# Nanobody variants against a Rhodopseudomonas DUF1902 protein

The target was a small DUF1902 domain-containing protein from Rhodopseudomonas, possibly a single domain of it. The binding site lay mostly on its β-strands and took in nearby loops and a helix.

Target sequence: MSKPVIFTVSAVWDADAGVWSGHCDDIPAAADAPTLDALLAKIEAMTLDMLPDNHPGVDPASVFLQITALREAIPAA

Starting nanobody (VHH): QLQLVESGGGLVQAGGSMRLSCAASRNIVILSMGWHRQAPGKQRELVAKINIETTYYADSVKGRFTISRDNTKNTVYLQMNSLKVEDTAVYYCAAFLFKDRETYWGQGTQVTVSS

Folding the sequences together gives this model.
Amino acid sequence: MSKPVIFTVSAVWDADAGVWSGHCDDIPAAADAPTLDALLAKIEAMTLDMLPDNHPGVDPASVFLQITALREAIPAA
Amino acid sequence: QLQLVESGGGLVQAGGSMRLSCAASRNIVILSMGWHRQAPGKQRELVAKINIETTYYADSVKGRFTISRDNTKNTVYLQMNSLKVEDTAVYYCAAFLFKDRETYWGQGTQVTVSS
């Protein structure tokens, strides 16, 4: 049984551009997307692509993405 | 912590061009960065922003200004073409650093457009 490996994804809403801008601290993955689901899908694809070079020996099935997202609770006028 | 240093401002005739630079004290690959400006007696306003894949421009500068970045030099640029007197302002570079939950600002660079 593989030990879980957690990668942290940080995302911020850009109301001017209408996108979430996000990055991962554990691999060099970053993207913009109109929804958190789309952002996560982009980061997942990059993670699978980059994992062998950045974390040799880590089983892709053991990787979990933990997301923290920031958006204004009350949109600016 | 993040330090931003603007350069490239000065005096230019209306219709002219100017490029501003903003050098960051760290790698900018994951940062959202932008340019704001403040004319005397006015509120600071967003001019242009660059995220990972997307850019944004205020309506007043669309088609005239271009934001870009060079990740190898940790620098963001604002190319300003077809300058107007109303573009006269102090221009500030800004970047958001997620881990600090904070926007960092440069010292500003003066752009003066003469008729």

On the target, the site combined acidic D14, D16 and D32 with polar S21 and H23 and nonpolar residues such as V12, V19, A30 and A31. Numbering is sequential along each chain and follows no antibody scheme. All structures and binding outcomes here came from computational prediction, and none was measured. Each design added one mutation to the working design, meaning the best so far, and was compared with it.

## CDR2 and CDR1 at the margins of the site

Y56N, in the binder's CDR2, was predicted to bind far worse than the starting nanobody. The tyrosine had rested against target loop residue D16, and with asparagine the complex could not be modelled reliably. The shorter side chain may have been unable to reach that loop.

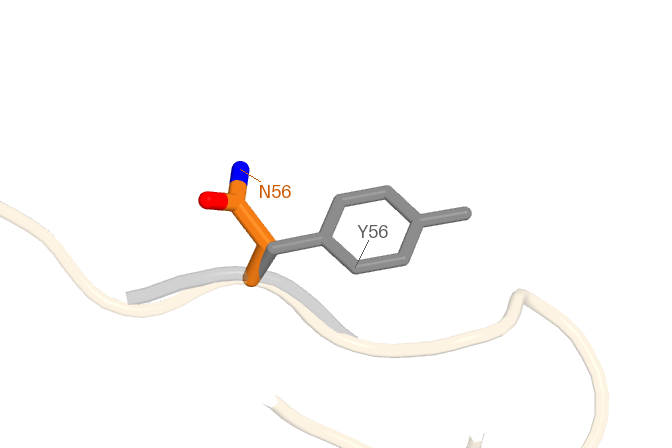
Y56N with the old binder laid onto the new pose, the old side chain gray and the new one orange; target residues, blue in close-ups, are too distant to be drawn here. The close-ups each come from a single predicted structure, whose polar contacts are dashed; the description keeps to bonds found in a majority of the models.

V29P, in CDR1, was predicted to strengthen binding and was carried forward. Valine had made no steady target contact, whereas proline lay against target H23, taking over from binder I30. Binder L31 gained contact with target V12 and S21, and binder K49 with target D16, while binder F98 lost touch with V12. Proline restricts the backbone, so it may have favored a loop shape that presented L31 to the strands.

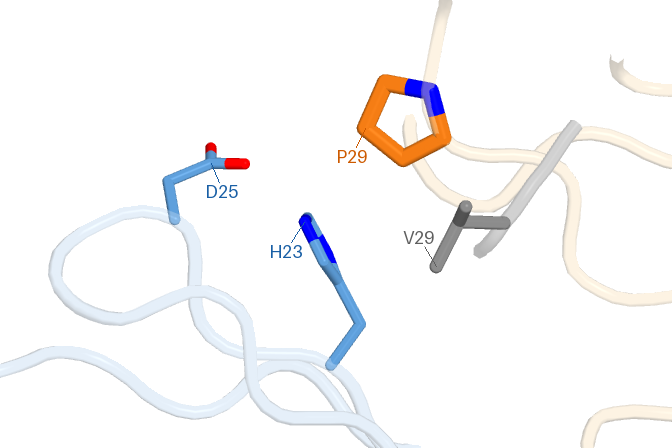
V29P beside target H23 and D25, with the old binder laid onto the new pose.

## CDR2 between target D14 and D32

The predicted effect of K49Y, in CDR2, was negative. Lysine had formed salt bridges with target D14 and D16. Tyrosine lay against D14 and hydrogen-bonded to it but no longer engaged D16. A neutral hydroxyl was probably a poor substitute for a positive charge beside these carboxylates.

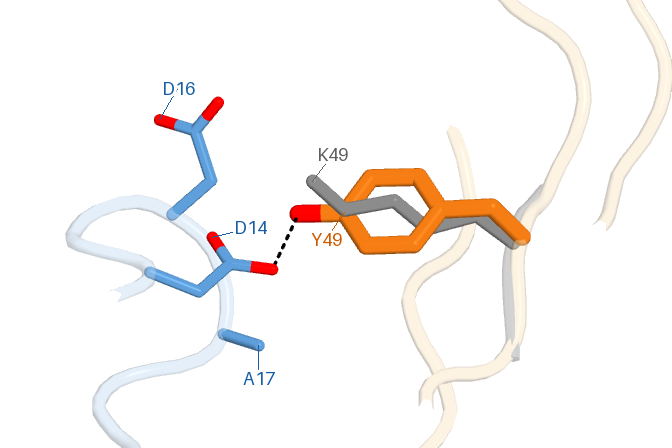
K49Y with target D14, D16 and A17.

N51K, further along CDR2, was predicted to weaken binding. Asparagine had hydrogen-bonded to target D14 and S21, and lysine kept the S21 bond while forming a salt bridge with D14. Other contacts shifted both ways: binder F98 regained target V12, for example, but binder L31 left S21. The contacts did not clearly explain the loss, though the longer side chain may have fitted less comfortably.

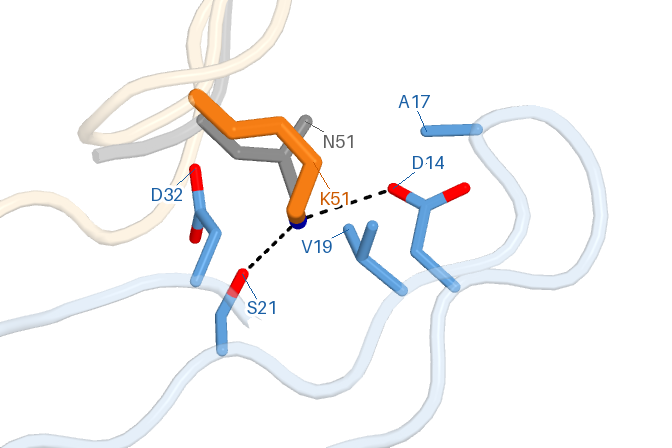
N51K among target D14, A17, V19, S21 and D32.

The N51R design was predicted to bind much worse. No dependable binding arrangement emerged, so nothing could be said about what replaced the asparagine's bonds to target D14 and S21. Arginine's charge should suit an aspartate, which made its bulk the likelier problem.

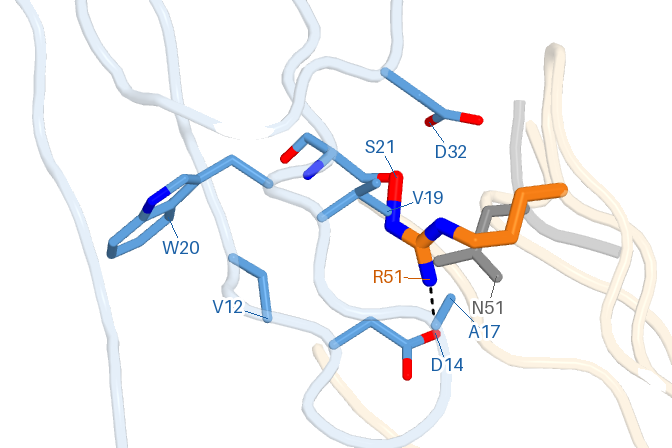
N51R with nearby target residues, including D14, V19, S21 and D32.

I52K, at the next CDR2 position, was predicted to be highly damaging. Isoleucine had covered target A30, A31 and D32 while its backbone hydrogen-bonded to D32. The lysine design could not be placed on the target with any certainty, perhaps because a charged group was costly to bury against the alanines.

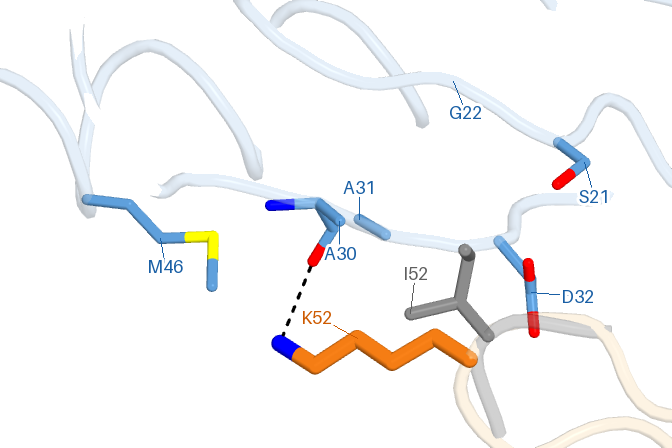
I52K near target S21, G22, A30, A31, D32 and M46.

For T54F, also in CDR2, the predicted effect was strongly negative. Threonine had sat against target V19 and D32, hydrogen-bonding to D32 through both backbone and side chain. With phenylalanine the modelled complex became unreliable. A large ring probably could not fit where the chains ran so close together.

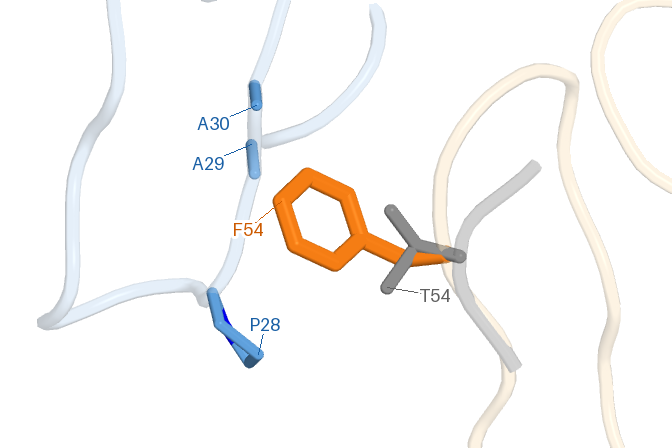
T54F with target P28, A29 and A30, the old binder laid onto the new pose.

I52T was predicted to bind worse than the working design. Threonine retained the contacts with target A30 and A31 and the backbone bond to D32, but no longer nestled against D32. Binder F98 picked up target V12 without making up the difference. Although branched like isoleucine, threonine is smaller and more polar, and it probably covered this patch less well.

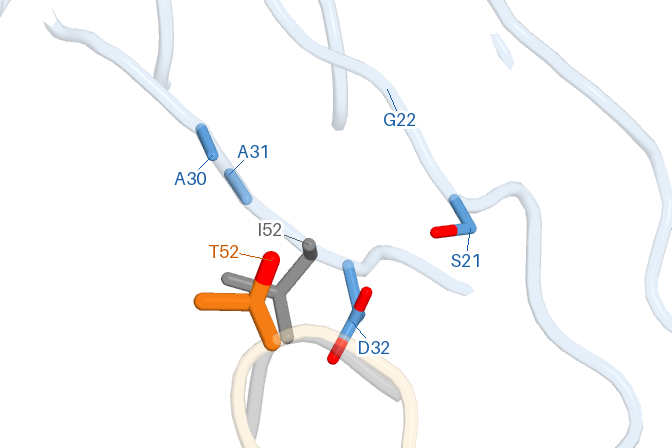
I52T facing target S21, G22, A30, A31 and D32.

N51G was predicted to weaken binding severely. Glycine removed the amide that had linked target D14 and S21, and no trustworthy complex was obtained. Since crowding could not be the cause here, the result suggested that the hydrogen bonds themselves mattered, although added backbone flexibility may also have contributed.

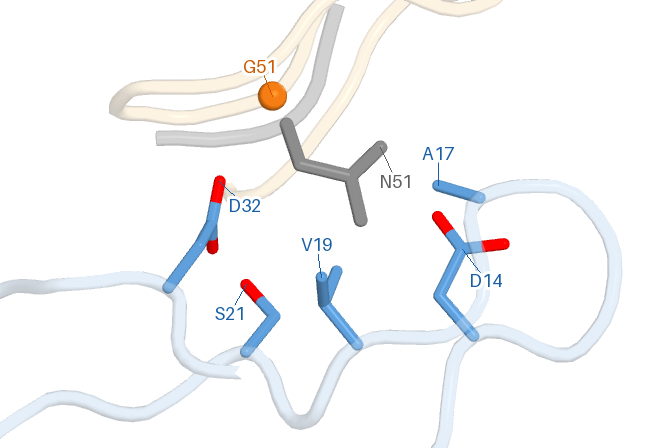
N51G with target D14, A17, V19, S21 and D32.

I52M had a negative predicted effect. Methionine touched target A30, A31 and D32 and kept the backbone bond, just as isoleucine had, so the contacts offered no explanation. One possibility was that its flexible, unbranched chain held the local strand shape less firmly. The working design still carried only V29P.

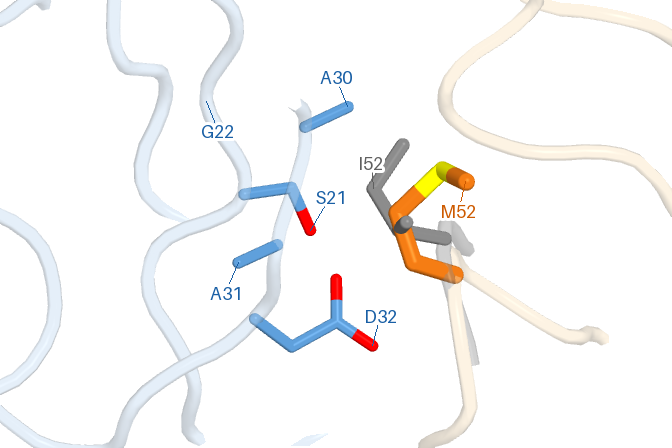
I52M alongside target S21, G22, A30, A31 and D32.

## CDR3 near target V12 and L70

R101L, in CDR3, was predicted to be advantageous and joined V29P in the working design. Arginine had leaned on target L70 without forming a salt bridge, and leucine settled against target V12 instead. Both target residues are nonpolar, so a compact hydrocarbon side chain plausibly suited this surface better than a long, charged one.

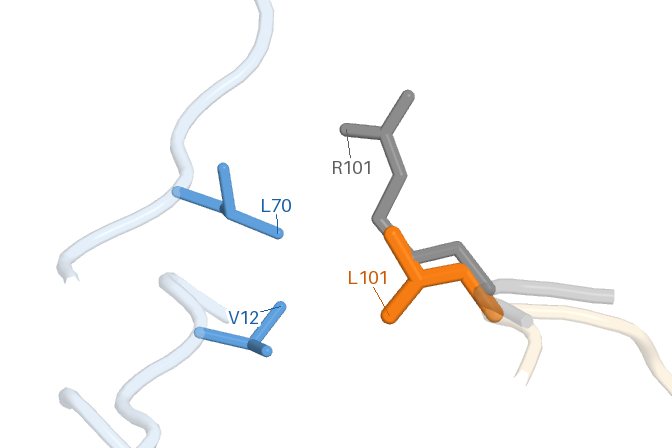
R101L with target V12 and L70.

## CDR2 along the target strands

T54N was predicted to weaken binding. Asparagine stayed against target V19 and D32 and preserved the backbone bond, but the side-chain hydrogen bond to D32 disappeared. This may have left a polar amide beside nonpolar V19 with no partner to compensate for the water it had shed.

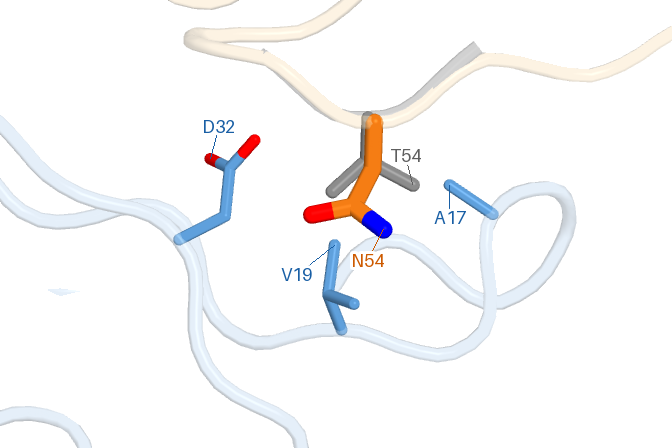
T54N next to target A17, V19 and D32.

T54A was predicted to be tolerated, with binding about unchanged, and was not adopted. Alanine kept the contacts with target V19 and D32 and the backbone bond. The hydroxyl's bond to D32 was lost, as was the salt bridge from binder E53 to target K42, which suggested that neither was essential.

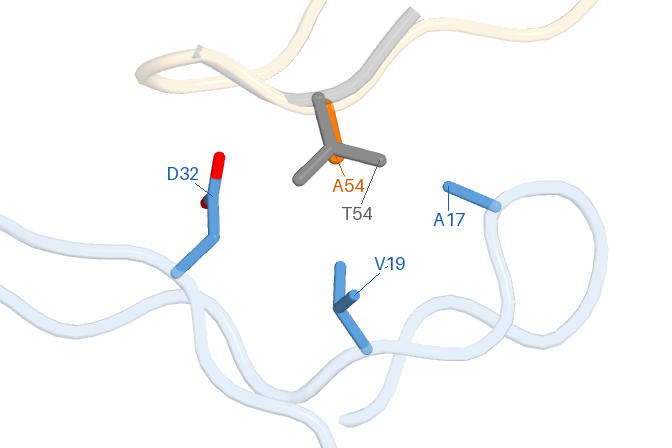
T54A with target A17, V19 and D32.

With N51Y, the nanobody was predicted to bind far worse. Tyrosine still hydrogen-bonded to target D14 and pressed against D14 and A17, but it lacked asparagine's bond to S21. Binder K49 also lost its close fit against target D16. The ring seemed too large to link D14 and S21 as the small amide had.

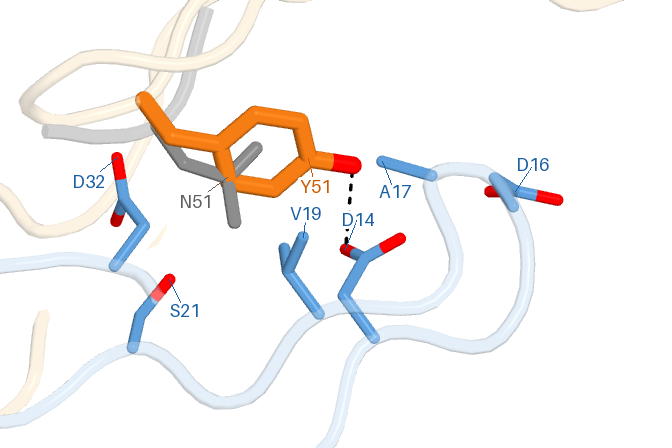
N51Y amid target D14, D16, A17, V19, S21 and D32.

T54V left predicted binding essentially the same, and the working design kept threonine. Valine, which has a methyl in place of the hydroxyl, maintained the contacts with target V19 and D32 and the backbone bond. As with alanine, the side-chain bond to D32 and the bridge from binder E53 to target K42 were lost. Compact size appeared to matter more here than side-chain hydrogen bonding.

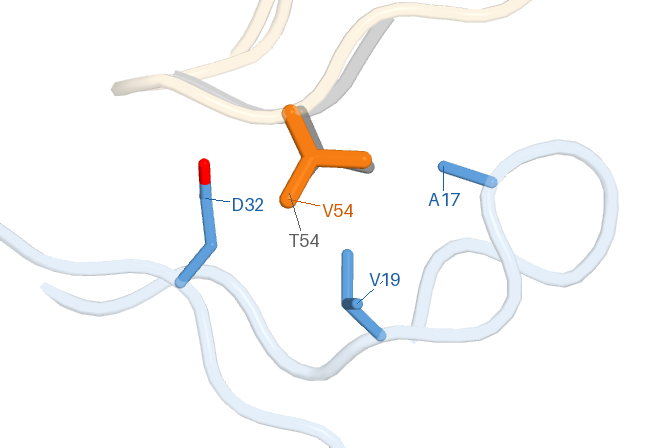
T54V beside target A17, V19 and D32.

## CDR1 and CDR2 around target D14 to S21

S32P, in the binder's CDR1, was predicted to be very damaging. Serine had no consistent target contact, and proline only grazed target S21. The neighboring binder L31 lost its hold on target V12 and S21, although binder K49 drew closer to target D14 and binder F96 met V12. Proline lacks a backbone NH and may have distorted the segment that positioned L31.

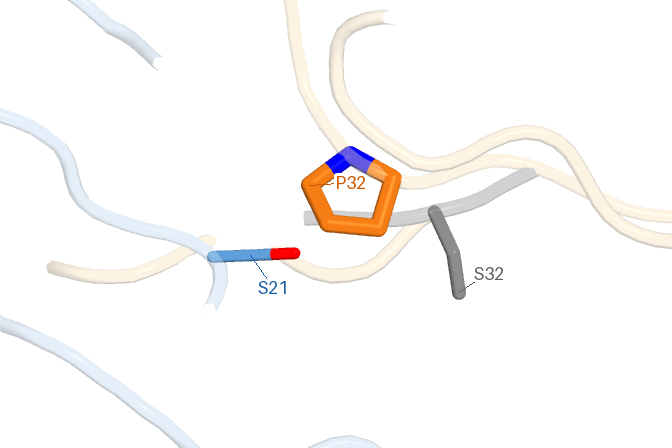
Binder mutation S32P near target S21.

Y56Q, in CDR2, was predicted to bind better and entered the working design. Where tyrosine had simply rested on target D16, glutamine contacted both D16 and A17 and hydrogen-bonded to the D16 backbone. Binder K49 gave up its contact and salt bridge with D16 but kept its bridge to target D14. Glutamine is one methylene longer than asparagine, and that extra reach may explain the contrast with Y56N.

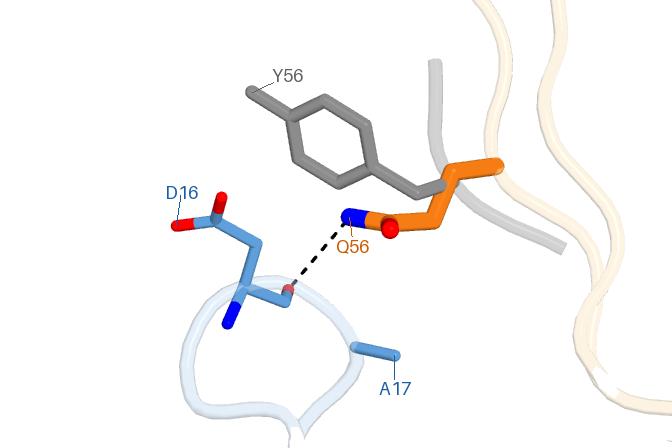
Y56Q with target D16 and A17.

N51R, now made in the working design that included R101L and Y56Q, again had a strongly negative predicted effect. Asparagine had still been bonded to target D14 and S21, and arginine once more gave no credible complex. The gains elsewhere evidently did not offset its apparent poor fit, and N51 was retained.

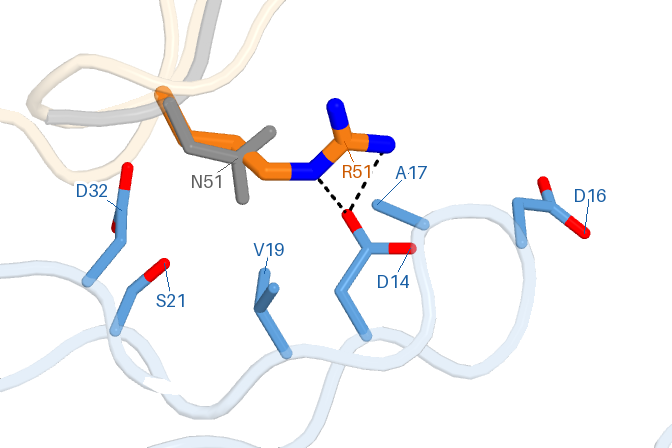
N51R among target D14, D16, A17, V19, S21 and D32.

## The interface as a whole

The best design combined V29P, Y56Q and R101L and was predicted to bind far better than the starting nanobody, with an interface modelled at high confidence.

Final sequence: QLQLVESGGGLVQAGGSMRLSCAASRNIPILSMGWHRQAPGKQRELVAKINIETTQYADSVKGRFTISRDNTKNTVYLQMNSLKVEDTAVYYCAAFLFKDLETYWGQGTQVTVSS

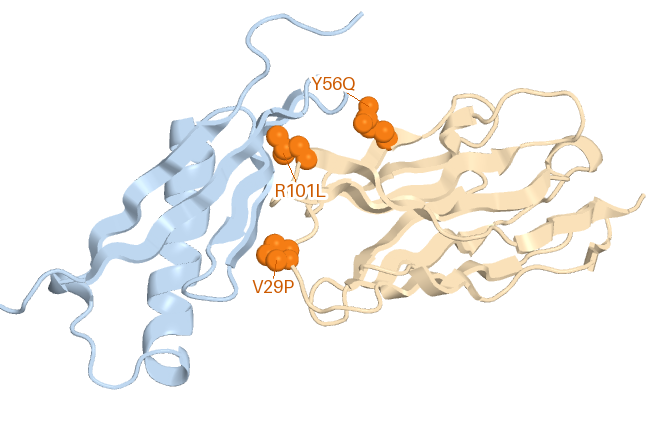
The final complex, with the target pale blue, the binder pale orange and the side chains that differ from the start as orange spheres.

The predictions favored a binder anchored through CDR2, with the backbone of I52, E53 and T54 hydrogen-bonded to target D32. Binder position 51 did best as asparagine, linking target D14 and S21, and position 52 as branched, nonpolar isoleucine over target A30 and A31. Binder position 54 called for a compact side chain, with threonine, alanine and valine about equal. Positively charged K49 suited target D14, and the amide of Q56 was long enough to reach the target backbone at D16.

Outside CDR2, the predictions favored nonpolar contacts: binder P29 on target H23, binder L31 on target V12 and S21, and binder L101 on V12. Binder F98 spanned target V12, S21, G22 and H23, although neither it nor L31 was tested by mutation.

The binder changes predicted to be most harmful were arginine, tyrosine or glycine at 51, lysine at 52, phenylalanine at 54, asparagine at 56 and proline at 32. Despite the acidic site, adding positive charge at 51 or 52 weakened predicted binding every time, so the predictions favored matching each side chain's size and shape to its immediate surroundings.